Antibody Fv design against a Bradyrhizobium plasmid maintenance system killer protein

Target, the Bradyrhizobium plasmid maintenance system killer protein: MNTFADERTEDVFHGRHRTDVPESVARRAARQIDILLAAARLEDCRIAGRGRIAKRRNTAPPTFCCNTEGQWWITFQWQLEKAVNIALEDTG

Starting Fv, numbered sequentially along each chain: VH: EVQLVESGGGLVQPGGSLRLSCAASEFTIGKYDMSWVRQAPGKGLEWVSVILTSEEIYYADSVKGRFTISRDNSKNTLYLQMNSLRAEDTGVYYCARETFNAFNYWGQGTLVTVSS VL: DIQMTQSPSSLSASVGDRVTITCQASQDDDDYLNWYQQKPGKAPKLLIFDVDFLQTGVPSRFSASGSGTDFTFTISSLQPEDIATYYCHQSTDDGSTFGQGTRLEIK

Predicted structure:
């Protein structure tokens, strides 16, 4: 299983510059991903989402999401006691 | 800019059928959960149906068995086939795009009138 | 299914007033709670999503809060252009539910 769904998300986590991601979004997303990767249980992921994460309807495996800033969201799955397939998405 | 344009509304007799279309532009319709939401004259919003990115489909109880939601990704268009229409189905029908369980884009609506 | 009870069903307020609308869900669900504005003859417009996040372009006088089953929508200083009907909305695994709406008028 992949930790990151794509290169953009991996770059953001590692602090690499992206012209397609606003700087404030990148900094907030990196902190949120750090929290997701450090989580021991799914409920600990709520810290990344300001005390809340949402479940996308009828996904298999279950997909969760939290807001980063405005139209930017982070999605992830919880498998084998860790966050996997983490993606930063621009929904606008 | 993201746009949704509904068409196919009109006057129809009870028991009749009507097919609504919603043409999407500036996004790929199959990448988002898509819903129909209706509003009877002078009344509130009522969710009708959703087709998820997984292709799973759900309906409000009031329309189950009579309405069918579908989409054609090659035409980037959402459909609502409405059969066995009743007077209470009268209203404006909106096409809406969901992003993480919120309807962030709406069409202008198309009016369906079911009347003798 | 979840039912959404919105209060009040209508209200009148003066320009500059603080306006508060409440929404109560019949069940505590982990799904999103959203708020929409609908002006006469227009499609609804998303104002607030995921309980308290402002949609892009929405003025800062709009805010919301809540948790569990109880949610609140606030306009801090009512403006003439805020005449509209406001709806709360929650998605679930198998559908969506709207509150019955709150019609807001300027007196």
């Amino acid at each position: 299983m992949n930790t990151f769904a794509d290169e953009r998300t991996e770059d953001v986590f590692h602090g690499r510059h992206r012209t397609d991601v606003p700087e404030s979004v990148a900094r907030r997303a990196a902190r949120q991903i750090d929290i997701l990767l450090a989580a021991a249980r799914l409920e600990d992921c709520r810290i990344a989402g300001r005390g809340r994460i949402a479940k996308r309807r009828n996904t298999a495996p279950p997909t969760f999401c939290c807001n980063t800033e405005g139209q930017w969201w982070i999605t992830f799955q919880w498998q084998l006691e860790k966050a996997v397939n983490i993606a930063l998405e621009d929904t606008g | 800019e993201v746009q949704l344009v509904e068409s196919g509304g009109g006057l129809v007799q009870p028991g009749g059928s009507l097919r609504l279309s919603c043409a999407a532009s500036e996004f790929t319709i199959g990448k988002y959960d898509m819903s129909w939401v209706r509003q009877a004259p002078g009344k509130g919003l009522e969710w009708v149906s959703v087709i998820l990115t997984s292709e799973e489909i759900y309906y409000a109880d009031s329309v189950k068995g009579r309405f069918t939601i579908s989409r054609d990704n090659s035409k980037n268009t959402l459909y609502l086939q409405m059969n066995s229409l009743r007077a209470e189905d009268t209203g404006v029908y909106y096409c809406a795009r969901e992003t993480f369980n919120a309807f962030n884009y709406w069409g202008q609506g198309t009016l369906v009138t079911v009347s003798s | 299914d979840i039912q959404m009870t919105q209060s009040p069903s209508s209200l009148s307020a003066s320009v500059g007033d603080r306006v508060t609308i409440t929404c109560q869900a019949s069940q505590d669900d982990d799904d999103y709670l959203n708020w929409y504005q609908q002006k006469p003859g227009k499609a609804p417009k998303l104002l607030i999503f995921d309980v308290d996040f402002l949609q892009t372009g929405v003025p800062s006088r709009f805010s919301a809060s809540g948790s569990g089953t109880d949610f609140t929508f606030t306009i801090s200083s009512l403006q003439p252009e805020d005449i509209a009907t406001y709806y709360c909305h929650q998605s679930t695994d198998d559908g969506s539910t709207f509150g019955q709406g709150t019609r807001l008028e300027i007196k």

All structures and outcomes here were computed, not measured, and changes in binding reflect how a structure predictor rated each variant's interface.

The first step made heavy T99D in CDR-H3 of the starting design, which could not be placed reliably on the target. The variant ranked lower and was dropped. Its placement was also uncertain, so no contacts could explain the result.

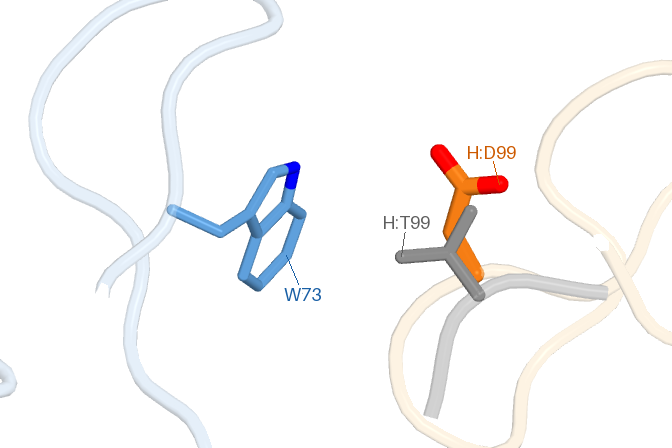
Heavy T99D and target W73, with the old binder overlaid on the new pose, the old side chain gray, the new one orange and the target blue. Dashes in these pictures mark polar contacts in a single prediction; the description keeps to bonds found in a majority of the models.

Step 2 tried heavy V50E + heavy L52Y in CDR-H2 with light Y32Q in CDR-L1, at positions whose contacts were likewise unknown. The set was computed to be unfavorable. It again gave no dependable pose to interpret, and the start was retained.

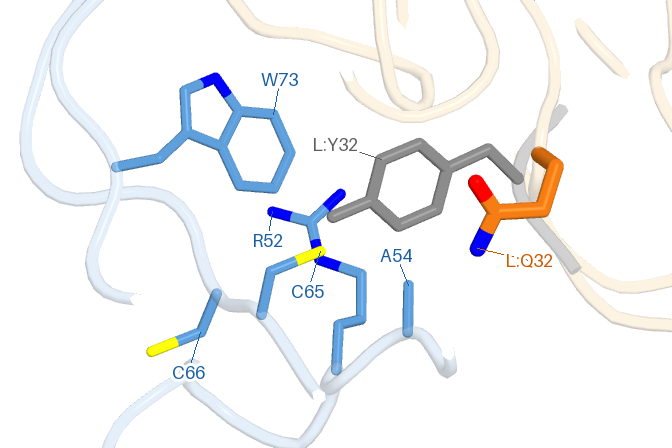
Light Y32Q with target R52, A54, C65, C66 and W73.

Step 3 combined heavy L52F + heavy Y58N in CDR-H2 with light D30S in CDR-L1, again without known contacts. This variant ranked far higher and became the best design so far. Heavy F52 lay against target R57 and N58, while heavy N58 and light S30 made no consistent contact. An aromatic face suits arginine and amide side chains, so the phenylalanine may have helped anchor this loop, although no substitution was isolated.

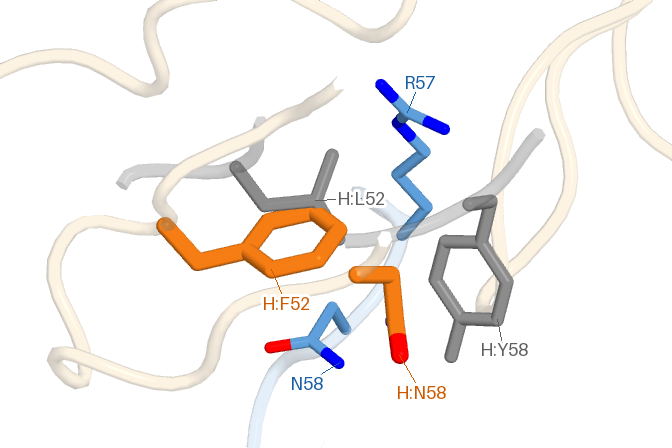
Heavy L52F + heavy Y58N with target R57 and N58.

Step 4 introduced heavy E56H + heavy T99H + light D52Y. Heavy E56 had hydrogen-bonded to target N58, heavy T99 had rested against target T91, and light D52 in CDR-L2 had formed a salt bridge with target R52. The combination ranked lower and was discarded. Each new ring touched the same partner, but the hydrogen bond and salt bridge were gone. Removing acids beside such a basic surface was a plausible cost.

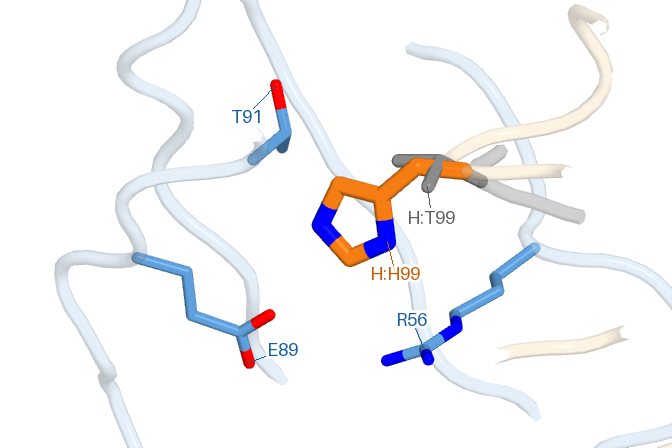
Heavy T99H with target R56, E89 and T91.

Step 5 paired heavy N101W + light T92Q. Heavy N101 in CDR-H3 had hydrogen-bonded to the backbone of target K55 and R57 and nestled against R56 and R57. Light T92 in CDR-L3 had bonded to target R57 through its main chain. The pair was computed to be unfavorable and was not kept. Light Q92 preserved its bond, whereas heavy W101 only leaned on target K55 and R57. Light Y32 also lost target K55, and light S91 lost target R57. A bulky indole probably could not replace a small amide fitted to the loop's backbone.

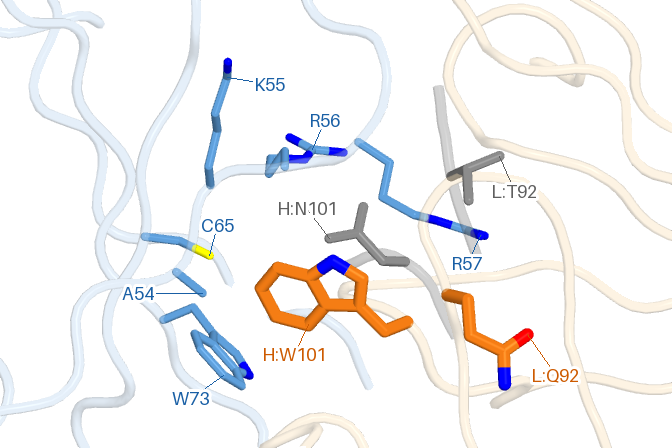
Heavy N101W + light T92Q with target A54, K55, R56, R57, C65 and W73.

In step 6, light D93N replaced an aspartate that had a salt bridge with target K55 and main-chain hydrogen bonds with target N58. The ranking was about the same, and the aspartate stayed. Light N93 still bonded to the backbone of target N58 but lacked the salt bridge, suggesting that this charge pair mattered little.

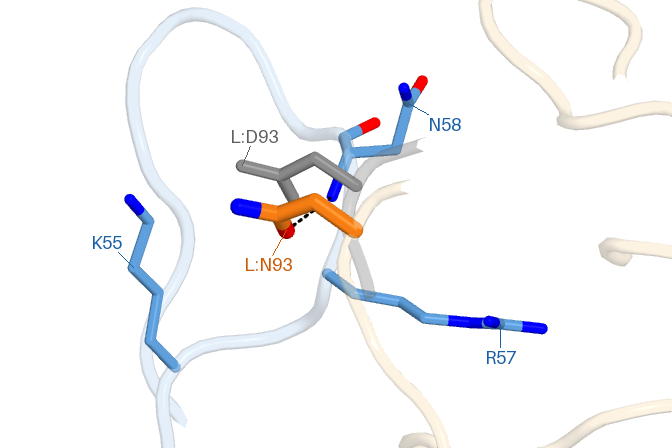
Light D93N with target K55, R57 and N58.

Step 7 made heavy F100I in CDR-H3, where the phenylalanine had contacted target C65, W73, T75 and T91. It ranked higher and was carried forward. Heavy I100 touched only target W73, and both the heavy S54 bond to target N58 and the light D93 salt bridge disappeared. The contacts did not explain the gain, though a smaller hydrophobic group may have fitted more easily beside the tryptophan.

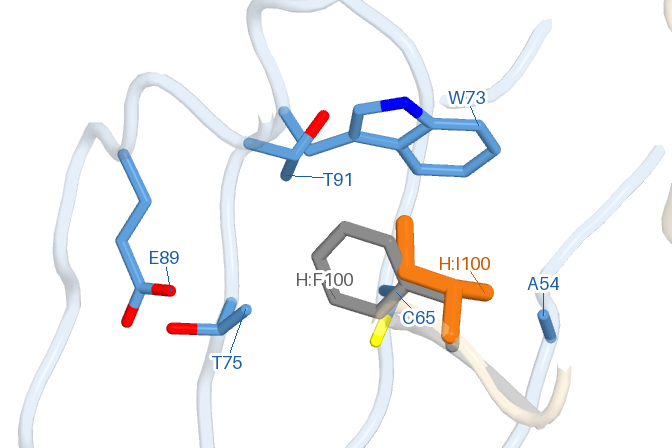
Heavy F100I with target A54, C65, W73, T75, E89 and T91.

Step 8 tested heavy S35G + heavy V50D, at CDR-H1 and CDR-H2 positions that only grazed target R57. The variant ranked lower than the best design so far and was set aside. Heavy G35 had no stable contact, heavy D50 formed a salt bridge with target R57, and light D93 regained target K55. However, heavy E56 lost its bond to target N58, and heavy N101 and light Y32 lost packing against target R56 and R57, respectively. The new charge pairs apparently did not compensate for a disturbed fit.

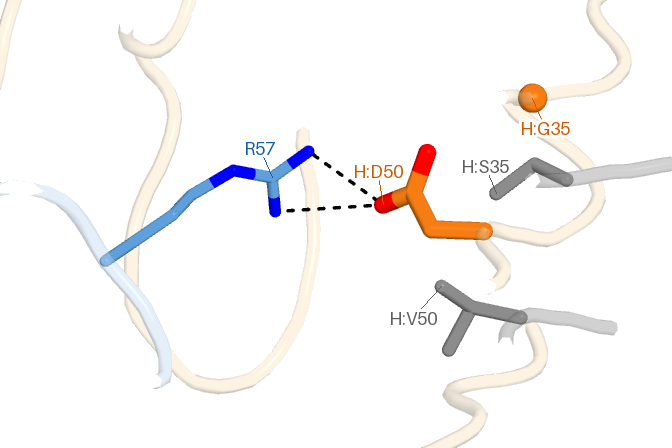
Heavy S35G + heavy V50D with target R57.

Step 9 brought in heavy E56L + light D50W. The glutamate had hydrogen-bonded to target N58, and the CDR-L2 aspartate had brushed target R52 and A54. Together they were computed to be unfavorable, and neither was adopted. Light W50 spread over target R52, I53, A54 and W73 and made a main-chain bond to R52, but heavy L56 scarcely reached target N58. As in step 4, losing acids may have outweighed the added surface.

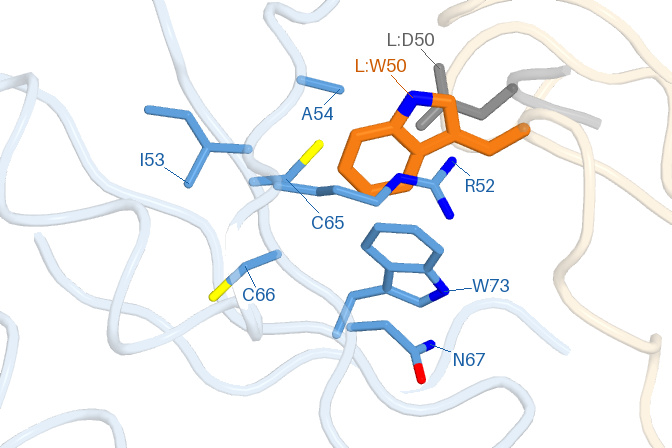
Light D50W with target R52, I53, A54, C65, C66, N67 and W73.

Step 10 was light F53K, at a CDR-L2 ring that had lain against target R52, N67 and W73. The lysine ranked lower, so the phenylalanine remained. Light K53 kept the contact with target N67 but put a positive charge near target R52. Repulsion, together with the lost hydrophobic packing, was the likely cause.

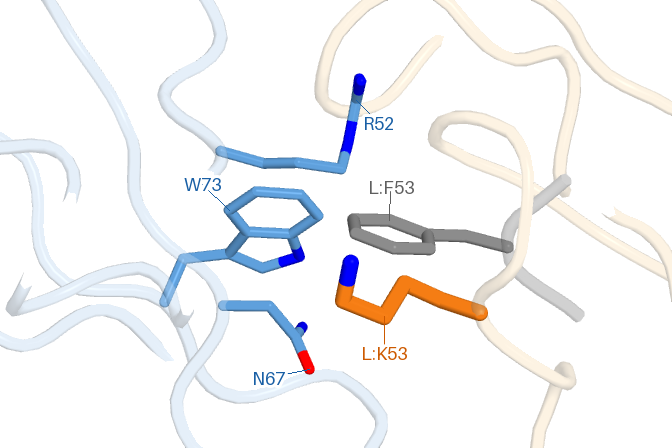
Light F53K with target R52, N67 and W73.

Step 11 joined heavy T99S + light D93S. The threonine had sat against target T91, and the aspartate had touched and hydrogen-bonded to target N58. This pair was computed to be unfavorable and was left behind. Both serines made only marginal contact with those partners. They may have been too small, though their effects were not separated.

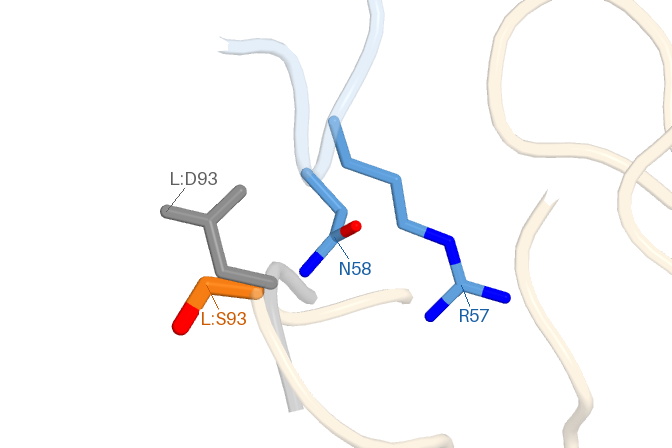
Light D93S with target R57 and N58.

Step 12 made heavy T53E + light G95S. Heavy T53 in CDR-H2 had no persistent contact, and light G95 in CDR-L3 had a main-chain bond to target R57. The pair ranked higher, giving a new best design so far. Light S95 retained that bond, and heavy E53 just reached target R56. The contacts changed too little to explain the result, but extra negative charge near the arginines or a stiffer CDR-L3 could have contributed.

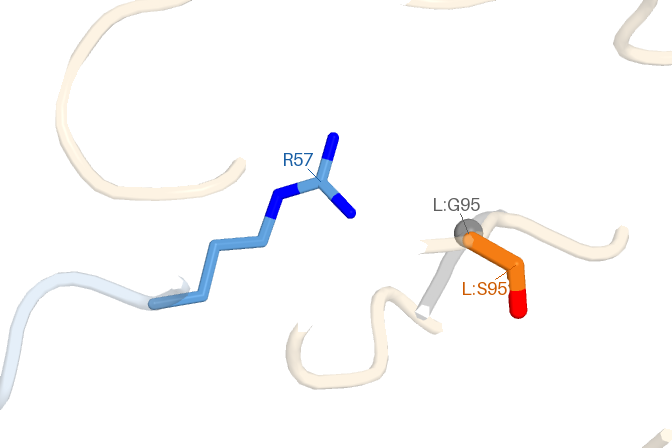
Light G95S with target R57.

Step 13 combined heavy E56D + heavy T99S + heavy A102Y. Heavy E56 had bonded to target N58, heavy T99 had touched target T91, and heavy A102 in CDR-H3 had no regular partner. The set was computed to be about neutral and was not kept. Heavy Y102 contacted and hydrogen-bonded to target Q71 and W73, and heavy S99 bonded to target T91. Meanwhile, heavy D56 hardly reached target N58, and light F53 lost target W73. Gains and losses seemed to cancel.

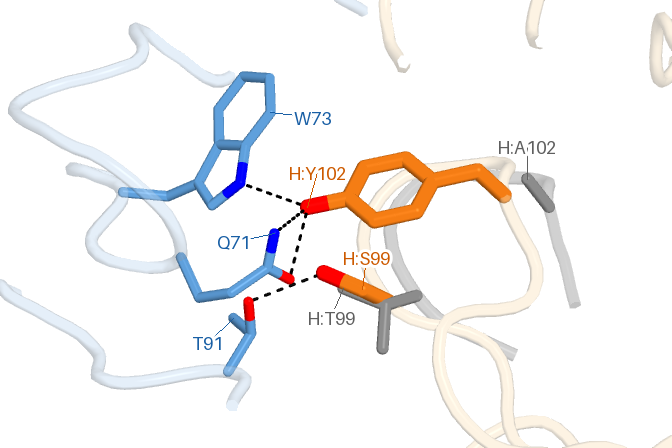
Heavy T99S + heavy A102Y with target Q71, W73 and T91.

Step 14 tried heavy A102Y + light F53L, replacing the unengaged alanine and the ring that contacted target R52, N67 and W73. The variant ranked about level, leaving the best design so far unchanged. Heavy Y102 touched and bonded to target W73, while light L53 kept only target N67. The tyrosine may have made up for the missing phenylalanine.

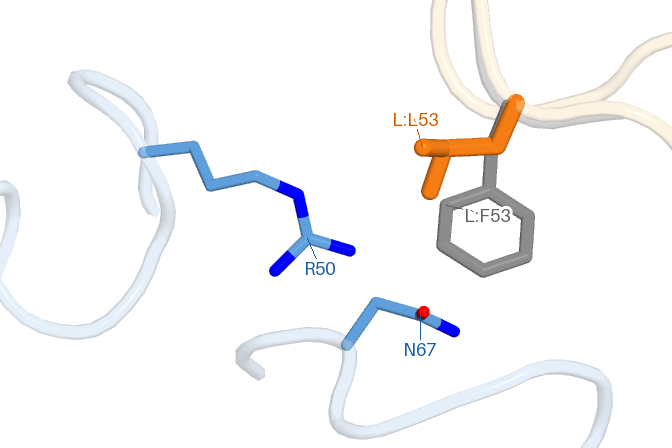
Light F53L with target R50 and N67, the old binder overlaid on the new pose.

Step 15 made heavy N58Y + heavy A102Y, restoring the original tyrosine at heavy 58. Neither outgoing residue had a lasting contact. The pair ranked lower and was dropped. Heavy Y58 skimmed target N58, and heavy Y102 bonded to target W73 and T91, but light F53 again lost target W73. The two rings may have competed for that tryptophan. The reversion could also have been costly, which would imply that heavy Y58N helped in step 3.

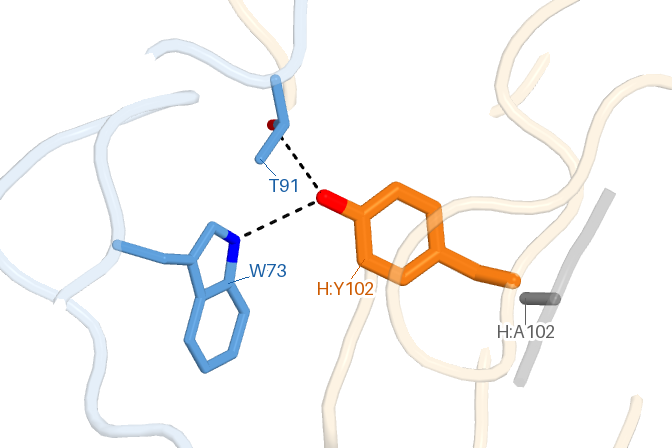
Heavy A102Y with target W73 and T91.

Step 16 was light T92V, at the threonine whose main chain bonded to target R57. This substitution was computed to be unfavorable and was not retained. Light V92 made only faint contact with target R57, while light D93 gained a bond to that arginine and lost its bonds to target N58. Since valine resembles threonine in shape, a polar side chain may have helped position CDR-L3.

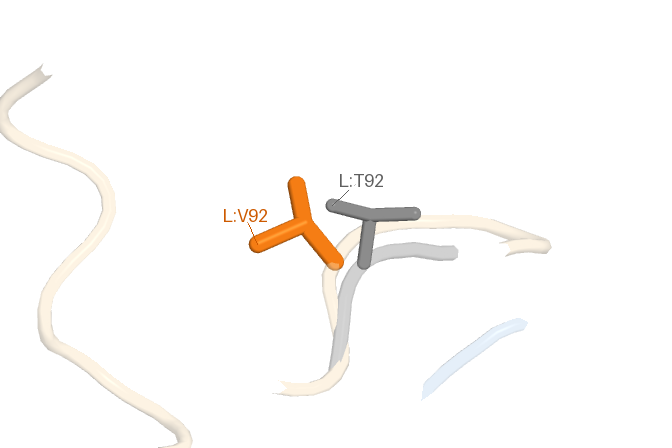
Light T92V, with no target residue near enough to be drawn.

The best design overall came from step 12 and carried heavy L52F + heavy T53E + heavy Y58N + heavy F100I + light D30S + light G95S. It ranked far higher than the start and had a confidently predicted interface.

Final Fv: VH: EVQLVESGGGLVQPGGSLRLSCAASEFTIGKYDMSWVRQAPGKGLEWVSVIFESEEINYADSVKGRFTISRDNSKNTLYLQMNSLRAEDTGVYYCARETINAFNYWGQGTLVTVSS VL: DIQMTQSPSSLSASVGDRVTITCQASQDDSDYLNWYQQKPGKAPKLLIFDVDFLQTGVPSRFSASGSGTDFTFTISSLQPEDIATYYCHQSTDDSSTFGQGTRLEIK

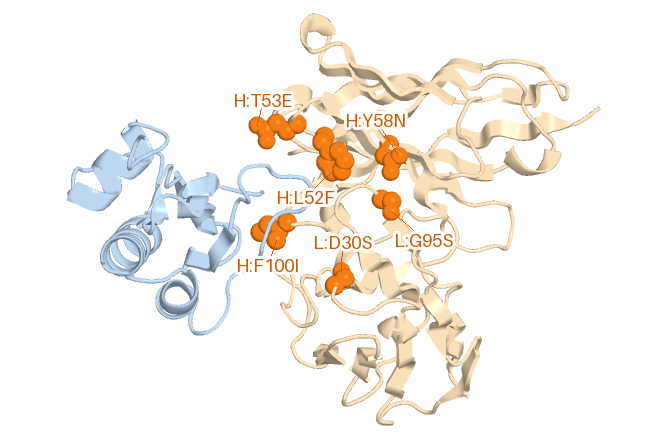
The final complex, with the target pale blue, the binder pale orange and side chains that differ from the start as orange spheres.

Overall, the predictions favored acids facing the target's arginines: heavy D33 at R56, heavy E98 at R57, and light D50 and D52 at R52. The target's K55 to N58 loop was held by the aromatic heavy F52 and light Y32, and by hydrogen bonds from heavy E56, the compact heavy N101, and light T92, D93 and S95. Light 93 also tolerated an amide. Target W73 suited hydrophobic partners, namely light F49, light F53 and heavy I100, with isoleucine preferred over phenylalanine at heavy 100. Heavy R97, T99, N104 and Y105 engaged the target's terminal T91 and G92.

The predictions argued against positive charge at light 53 and valine at light 92. Less certainly, because the substitutions came in combinations, they disfavored bulk at heavy 101, an acid at heavy 50, and rings in place of the CDR-L2 acids. Added contacts, such as those from tyrosine at heavy 102, brought no predicted gain when existing ones were lost.